# Designing a minibinder for an S24 family peptidase

How does a small helical protein get a grip on a surface that mixes oily side chains, charges and backbone hydrogen-bonding groups? Covering nonpolar atoms is usually favorable, but a polar group that loses its water needs a new partner. That was the problem posed by a site on an S24 family peptidase from Xylella fastidiosa.

Target sequence: MQAISKPVELDAYEVQAIDDDEELDTEAHVVVDEVDVVLSAGSGILVPEFIETKSRMPFPLPWFRGSHINPKDVKLMRVHGDSMERTLFDNDWVLVNFADTRIRDGKVYAIAIGGEAKVKRLYTLRNNSLRIVSDNQNRDSEGHRVYKDEIVPLSEMDTIQILGRVVNRGGGGGI

The starting binder, 64 residues long: MKIAKLSDKEIERRLRKFAKDVSKSLKKNGLKGFTEEFIDNFVKFGYTMAKTDPLFYEWLAMYP

Backbone model:
């Protein structure tokens, strides 16, 4: 049975707009949940589950409307580690639109790879391979990139899952 | 963009007011409001958005 195909309950609550006609949209808001993503093997494939673990963040409804994003598709995720510096820093929050899984070259995505959820920059290569890029270009004392690009050939695309596109971030760095 | 330019202090003030307004709305509907730590974190997050997202900035400039 387990454990894996069942999604996390996503919203702690729906935000009350100021009312009706929404003419004072400046008070209309949505609360977006922060989640961790846990990957479970159920039927032989990894299935992401969203675990509501921490906090919630208010966002104005007008921003969602202007951005053409459905608030129900959006979650906050916490950035861990330094692999996306200086785009994203450890403990930054990112807004992820989980309805947007089409790869657009040079955009940042939450992905599941190697049994872990990560935030990376993606490119589609000519042969339909995927190039996964960590923005941190630092090199170790031997001159090697600390975070190397990963190339996923088309034949291995079932080893990754695109969870959603990062549509904004906060905390300390820029996108 | 034809939005009045907000000082950094005014950006922070409006973000903090928004978070407090949402917190009050949550309590009015029987839910937990936000802690001060959360509001501080929201303000940091929102400041970055106001500097990098024109739609968010435009909304904030109209949130008195």
């Amino acid at each position: 049975m387990q454990a894996i195909s069942k999604p996390v309950e996503l919203d702690a609550y729906e935000v009350q707009a100021i009312d009706d006609d929404e003419e004072l949209d400046t008070e209309a808001h949505v609360v977006v949940d922060e989640v961790d993503v846990v990957l479970s093997a159920g039927s032989g494939i990894l299935v992401p589950e969203f675990i509501e673990t921490k906090s919630r963040m208010p966002f104005p409804l007008p921003w969602f409307r202007g951005s053409h994003i459905n608030p129900k598709d959006v979650k906050l995720m916490r950035v861990h580690g330094d692999s996306m510096e200086r785009t994203l820093f450890d403990n930054d929050w990112v807004l992820v639109n989980f309805a947007d899984t089409r790869i657009r070259d040079g955009k940042v995505y939450a992905i599941a790879i190697g049994g872990e959820a990560k935030v990376k920059r993606l490119y589609t290569l000519r042969n339909n391979s995927l190039r996964i890029v960590s923005d941190n270009q630092n090199r170790d004392s031997e001159g090697h990139r600390v975070y190397k690009d990963e190339i996923v050939p088309l034949s291995e695309m079932d080893t990754i899952q695109i969870l959603g596109r990062v549509v904004n971030r906060g905390g300390g760095g820029g996108i | 963009m034809k939005i009045a330019k907000l000082s950094d202090k005014e950006i922070e003030r409006r973000l903090r007011k928004f978070a407090k307004d949402v917190s009050k709305s949550l309590k009015k509907n029987g839910l937990k409001g936000f802690t001060e730590e959360f509001i501080d974190n929201f303000v940091k997050f929102g400041y970055t958005m106001a500097k990098t997202d024109p739609l968010f900035y435009e909304w904030l400039a109209m949130y008195p």

All structures and outcomes here were computed rather than measured, so read every effect on binding as a prediction. Each candidate was made from the running best and compared with it.

1. V22D and N29V put an acid in place of a valine and a valine in place of an amide in the binder's first helix. The starting design had no reliable placement on the target, so its contacts were unknown. The short version for this pair: likely worse binding. The candidate could not be placed either, and both mutations were dropped.

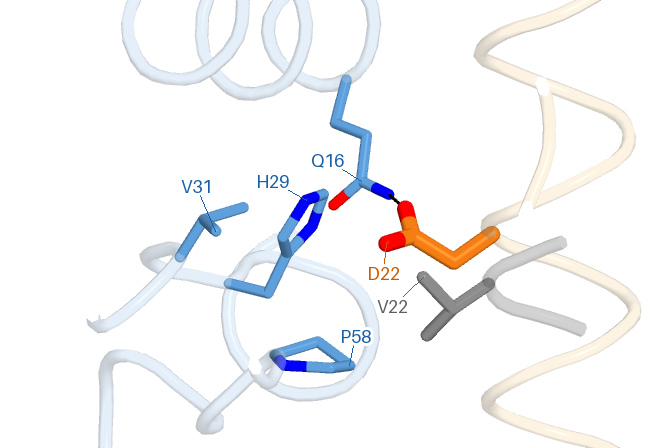
Binder mutation V22D, with the old side chain in gray, the new one in orange, and target residues Q16, H29, V31 and P58 in blue. The close-ups each come from a single predicted structure, whose polar contacts are dashed; the description keeps to bonds found in a majority of the models.

2. D53N and Y63R changed two binder loop residues, and L55D put a charge in the third helix. None had known partners. The trio was predicted to weaken binding to the target. No dependable pose emerged to explain why, and the start remained the running best.

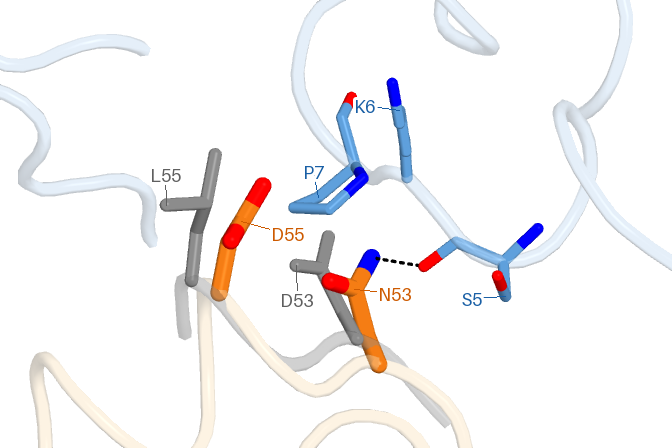
D53N and L55D near target S5, K6 and P7, with the old binder laid onto the new pose.

3. F42D, F45I and M49R removed two aromatic rings and a methionine, all of unknown role, from the binder's second helix and added two charges. Flag on these mutations: a predicted affinity loss. The docking stayed uncertain, and the set was discarded.

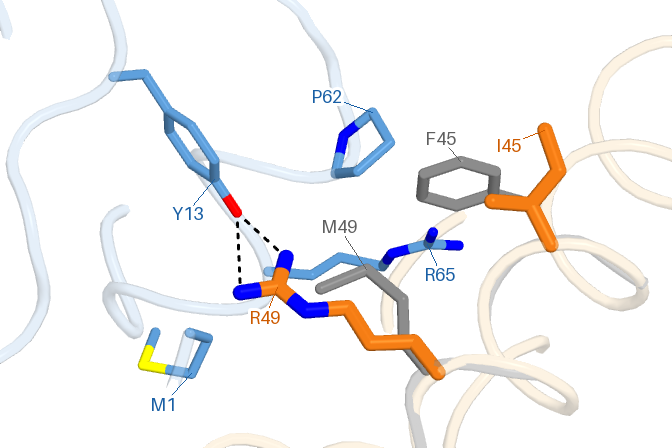
F45I and M49R with target M1, Y13, P62 and R65, the old binder overlaid on the new pose.

4. M49L, L55A and Y63K altered the binder's second helix, third helix and tail, again with no established contacts. In short, binding was predicted to worsen. The model offered no trustworthy interface to interpret, and nothing was kept.

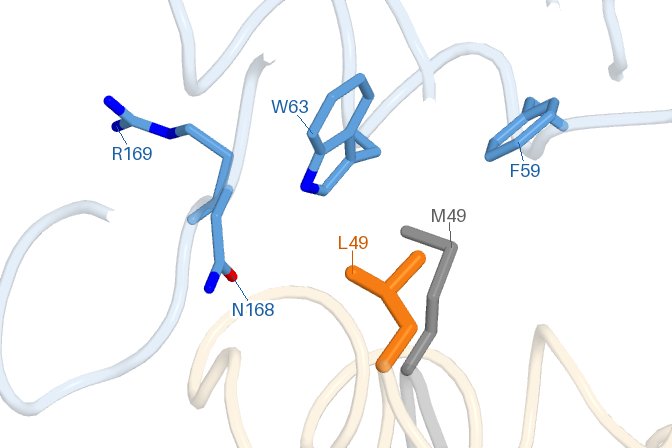
M49L beside target F59, W63, N168 and R169.

5. F18Y and S25N added a hydroxyl and an amide to the binder's first helix, while F42L removed a ring from the second. What the old residues touched was unknown. Together the mutations weakened predicted binding, for reasons the unsettled pose could not reveal. The start stayed in place.

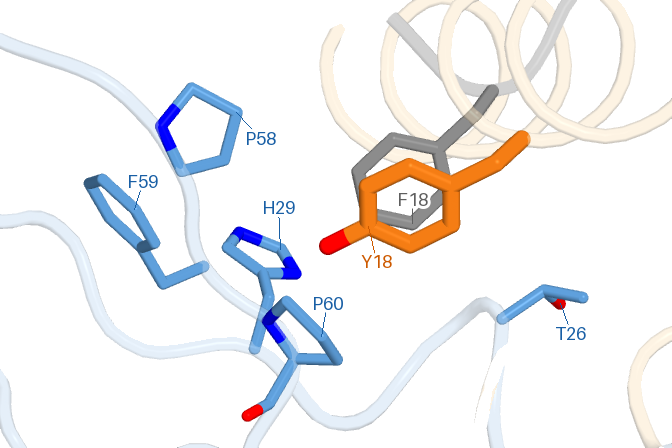
F18Y among target T26, H29, P58, F59 and P60.

6. F45Y, L55K and Y63H made the binder's second helix, third helix and tail more polar, at positions with no assigned partners. The flag here was a possible loss of modeled affinity. This candidate also lacked a convincing pose and was set aside.

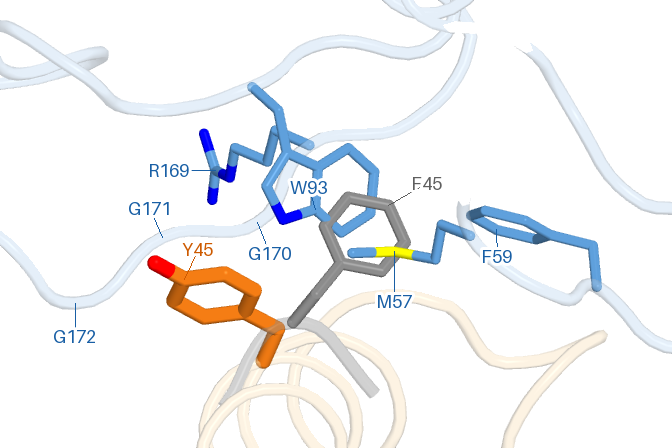
F45Y with target M57, F59, W93 and R169.

7. L26F, M49I and L55M exchanged one hydrophobic residue for another in each binder helix, with the original contacts still unresolved. The short version: likely no change in binding. Reshuffling oily side chains did not settle the docking, and the running best stood.

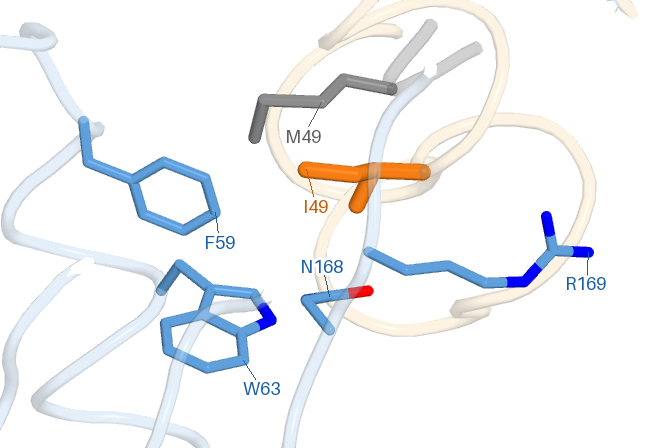
M49I next to target F59, W63, N168 and R169.

8. F34W enlarged a ring in the binder's first connecting loop, and F45N replaced a second-helix ring with an amide. Neither phenylalanine had a known partner. The pair was computed to weaken binding. No credible contacts accounted for that, and both were dropped.

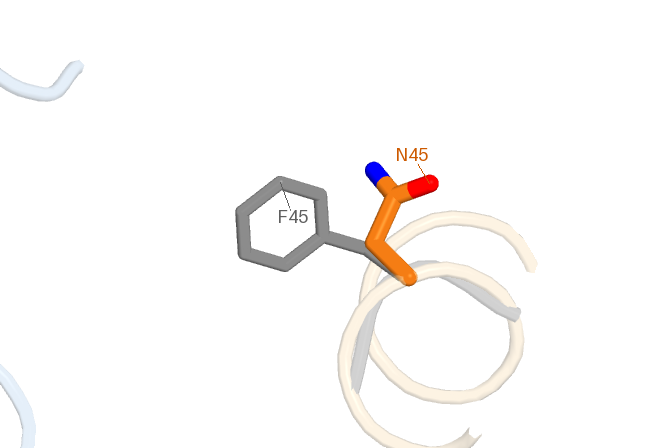
F45N with the old binder laid onto the new pose and no target residue near enough to draw.

9. F38N and T52R brought an amide and a positive charge to the binder's second helix, and W59M slimmed a side chain in the third. The old contacts were undefined. Flag on this trio: a large predicted affinity gain. The binder now had a well-defined pose. Its N38 hydrogen-bonded to the backbone of target K54, and its M59 lay against target P60, P62 and W63. Binder R52 rested on target R169, despite their like charges. The backbone bond may have helped fix the orientation, but no mutation was tested alone. All three were carried into the new running best.

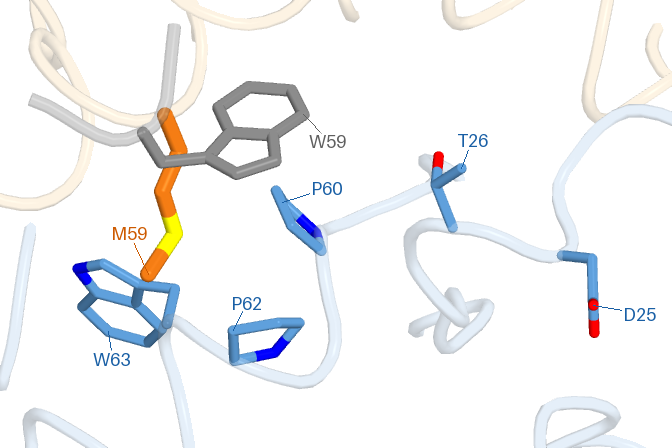
W59M with target D25, T26, P60, P62 and W63.

10. A19Y, N29K and N41K came next. In the binder's first helix, A19 had grazed target P58 and N29 had no lasting contact; in the second, N41 had leaned on target W93. The short version for these three: likely much worse binding. The defined pose disappeared. A bulky tyrosine might have crowded the interface, or lysine might have fitted poorly beside target W93. None was kept.

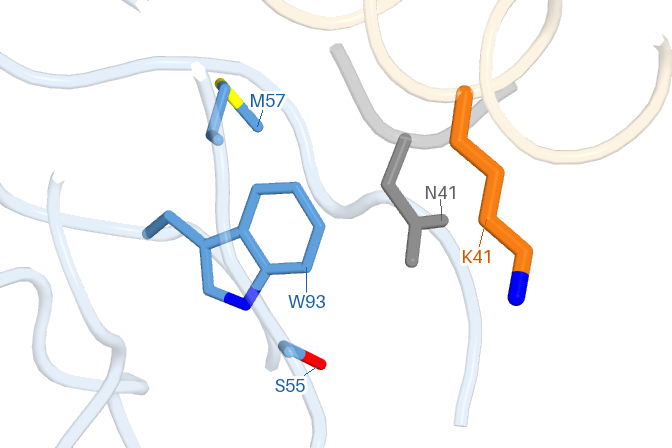
N41K near target S55, M57 and W93.

11. F34R, N41L and F56H changed three contacting residues of the binder. Loop residue F34 had nestled against target V31, R56 and P58, N41 against target W93, and third-helix F56 against target P60. The set was predicted to weaken binding sharply and was rejected. No reliable placement survived. Trading two nonpolar rings for polar groups plausibly cost packing, and the arginine may also have been repelled by target R56.

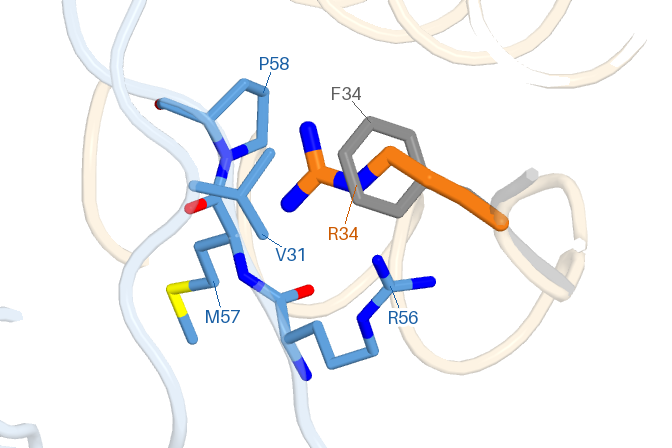
F34R laid onto the earlier design's pose, with target V31, R56, M57 and P58.

12. F45Y and T48R both fell in the binder's second helix. F45 had sat among target M57, F59, L76, W93, L95, R169 and G170, while T48 hydrogen-bonded to the backbone of target G171. Flag on the pair: a large predicted affinity loss. The pose shifted, and Y45 retained only target M57, F59 and W93. Binder R48 formed a salt bridge with target D92, but binder M49 and D53 lost their contacts with target N168. Perhaps the largely oily pocket could not accommodate a hydroxyl, though the long arginine could also have moved the helix. The running best was unchanged.

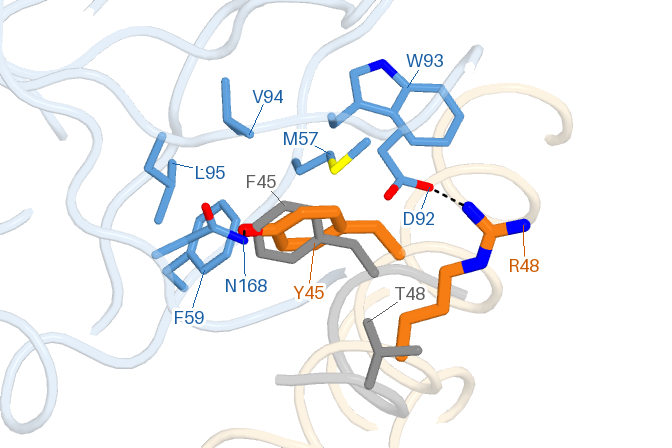
F45Y and T48R with target M57, F59, D92, W93, L95 and N168.

13. K32Y and D53F put aromatic rings into two binder loops. K32 had hydrogen-bonded through its backbone to target R56, and D53 had hydrogen-bonded to target W63 and N168. In brief, predicted binding was far worse. The candidate no longer docked convincingly and was dropped. Phenylalanine cannot reproduce aspartate's side-chain hydrogen bonds, which offered one explanation, although K32Y may have contributed.

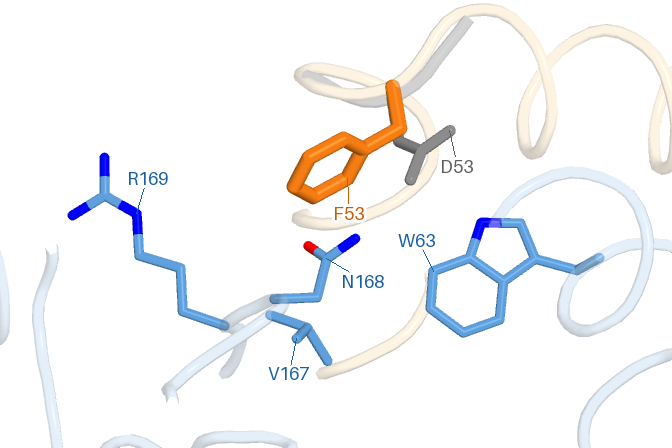
D53F overlaid on the earlier design's pose, beside target W63, V167, N168 and R169.

14. A19I, N29K and F42E revisited the binder's first two helices. A19 had just brushed target P58, N29 had no steady partner, and F42 had covered target M57, P58 and F59. These mutations greatly weakened modeled binding and were discarded. I19 pressed on target P58, K29 stayed free, and E42 lay against target R56, M57 and W93. Elsewhere, binder L26, N38 and N41 lost their respective contacts with target V31, K54 and W93. Placing a carboxylate on a nonpolar stretch was a plausible cause.

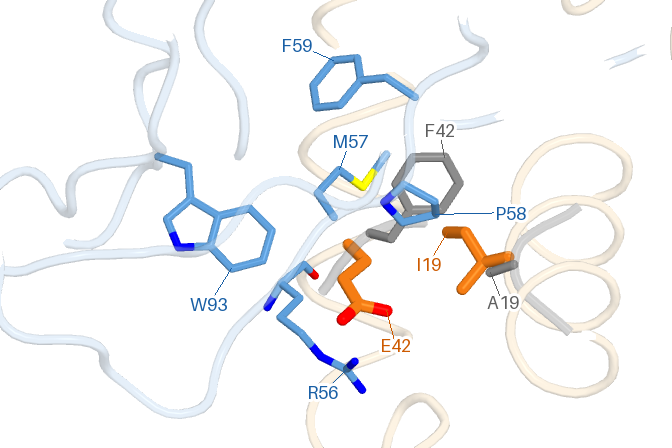
F42E and A19I with target R56, M57, P58, F59 and W93.

15. D21N and V22I were conservative changes in the binder's first helix. D21 had made no persistent contact, while V22 touched target H29 and P58. Flag on these two: a possible no-op for predicted affinity. N21 hydrogen-bonded to target E27, I22 added E27 to the valine's partners, and binder R52 gained a hydrogen bond to target N168. Such polar contacts may only have repaid the cost of displacing water. Neither mutation was carried forward.

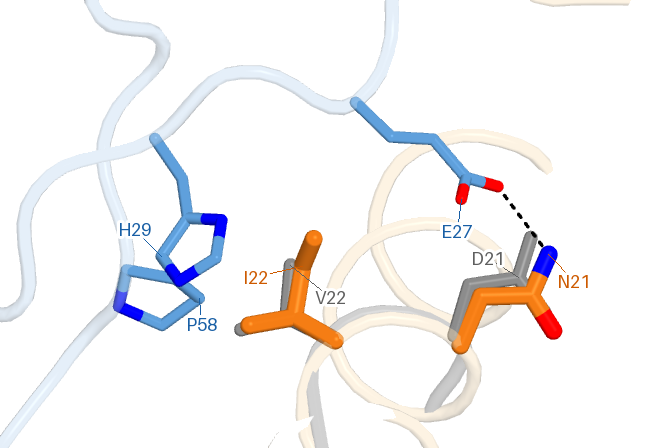
V22I and D21N near target E27, H29 and P58, with the old binder laid onto the new pose.

16. S25Y enlarged a first-helix binder residue that had scarcely reached target H29. M59W restored the original tryptophan where methionine had contacted target P60, P62 and W63. The short version for this pair: likely better binding. Y25 spread across target V15, Q16 and H29, binder F18 also gained contact with H29, and W59 touched only target P60. The tyrosine's wider reach may have helped, although its effect was not isolated. The result also suggested that methionine at 59 was dispensable. This candidate became the running best.

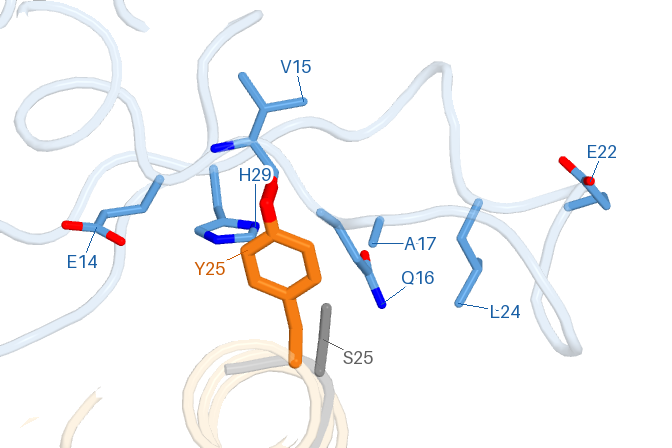
S25Y with target V15, Q16, A17 and H29.

17. F34K replaced the binder loop ring that lay on target V31, R56 and P58, and Y47L changed a second-helix residue that skimmed target G174. The pair was predicted to weaken binding. In a shifted pose, K34 touched only target K54, and L47 had no stable partner. Binder G33 lost its backbone hydrogen bond to target R56, while binder N38 switched from the backbone of target K54 to that of R56. Losing the ring probably loosened the loop's seating, consistent with candidate 11, though neither changed F34 alone. Both mutations were dropped.

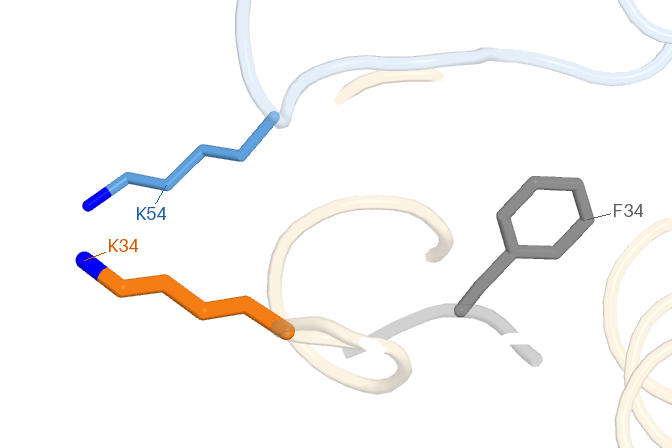
F34K beside target K54, with the old binder overlaid on the new pose.

The best design overall was candidate 16, with a confidently modeled interface and far better predicted binding than the start. Because position 59 returned to tryptophan, its net mutations were S25Y, F38N and T52R.

Final sequence: MKIAKLSDKEIERRLRKFAKDVSKYLKKNGLKGFTEENIDNFVKFGYTMAKRDPLFYEWLAMYP

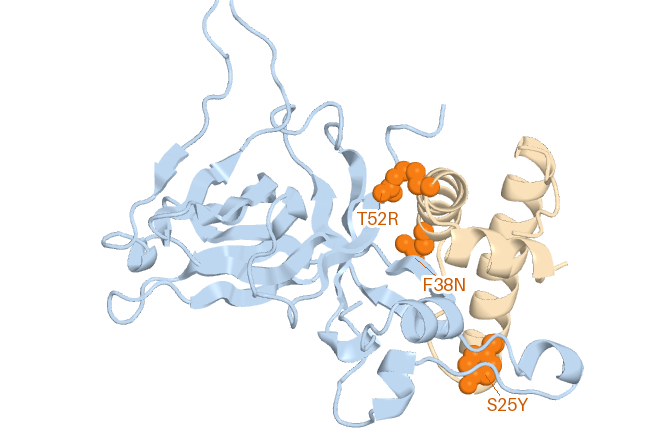
The final complex, with the target in pale blue, the binder in pale orange and side chains that differ from the start as orange spheres.

So what did this target want? The predictions favored a hydrophobic center on the binder's second helix: F45 in the pocket lined by target M57, F59, L76, W93 and L95, F42 over target M57 to F59, and M49 against target F59 and W63. Aromatic and aliphatic side chains extended that center. Binder F18, V22, Y25, L26 and F34 covered the region around target H29, V31 and P58, while binder L55, F56 and W59 covered the region around target P60 and W63.

Around this packing, the predictions favored short polar side chains with specific partners: binder N38 and T48 for the backbone of target K54 and G171, and binder D53 for target W63 and N168. The binder's loop backbone at K32 and G33 held target R56. Binder R52 came with the large predicted gain, but its closeness to target R169 left its own value uncertain.

Since every candidate combined mutations, the cautions remain inferences. The predictions argued against charges at binder positions 34 and 42, extra polarity at 45, bulky replacements at 19, 48 and 53, and accepting a new salt bridge at the expense of established packing.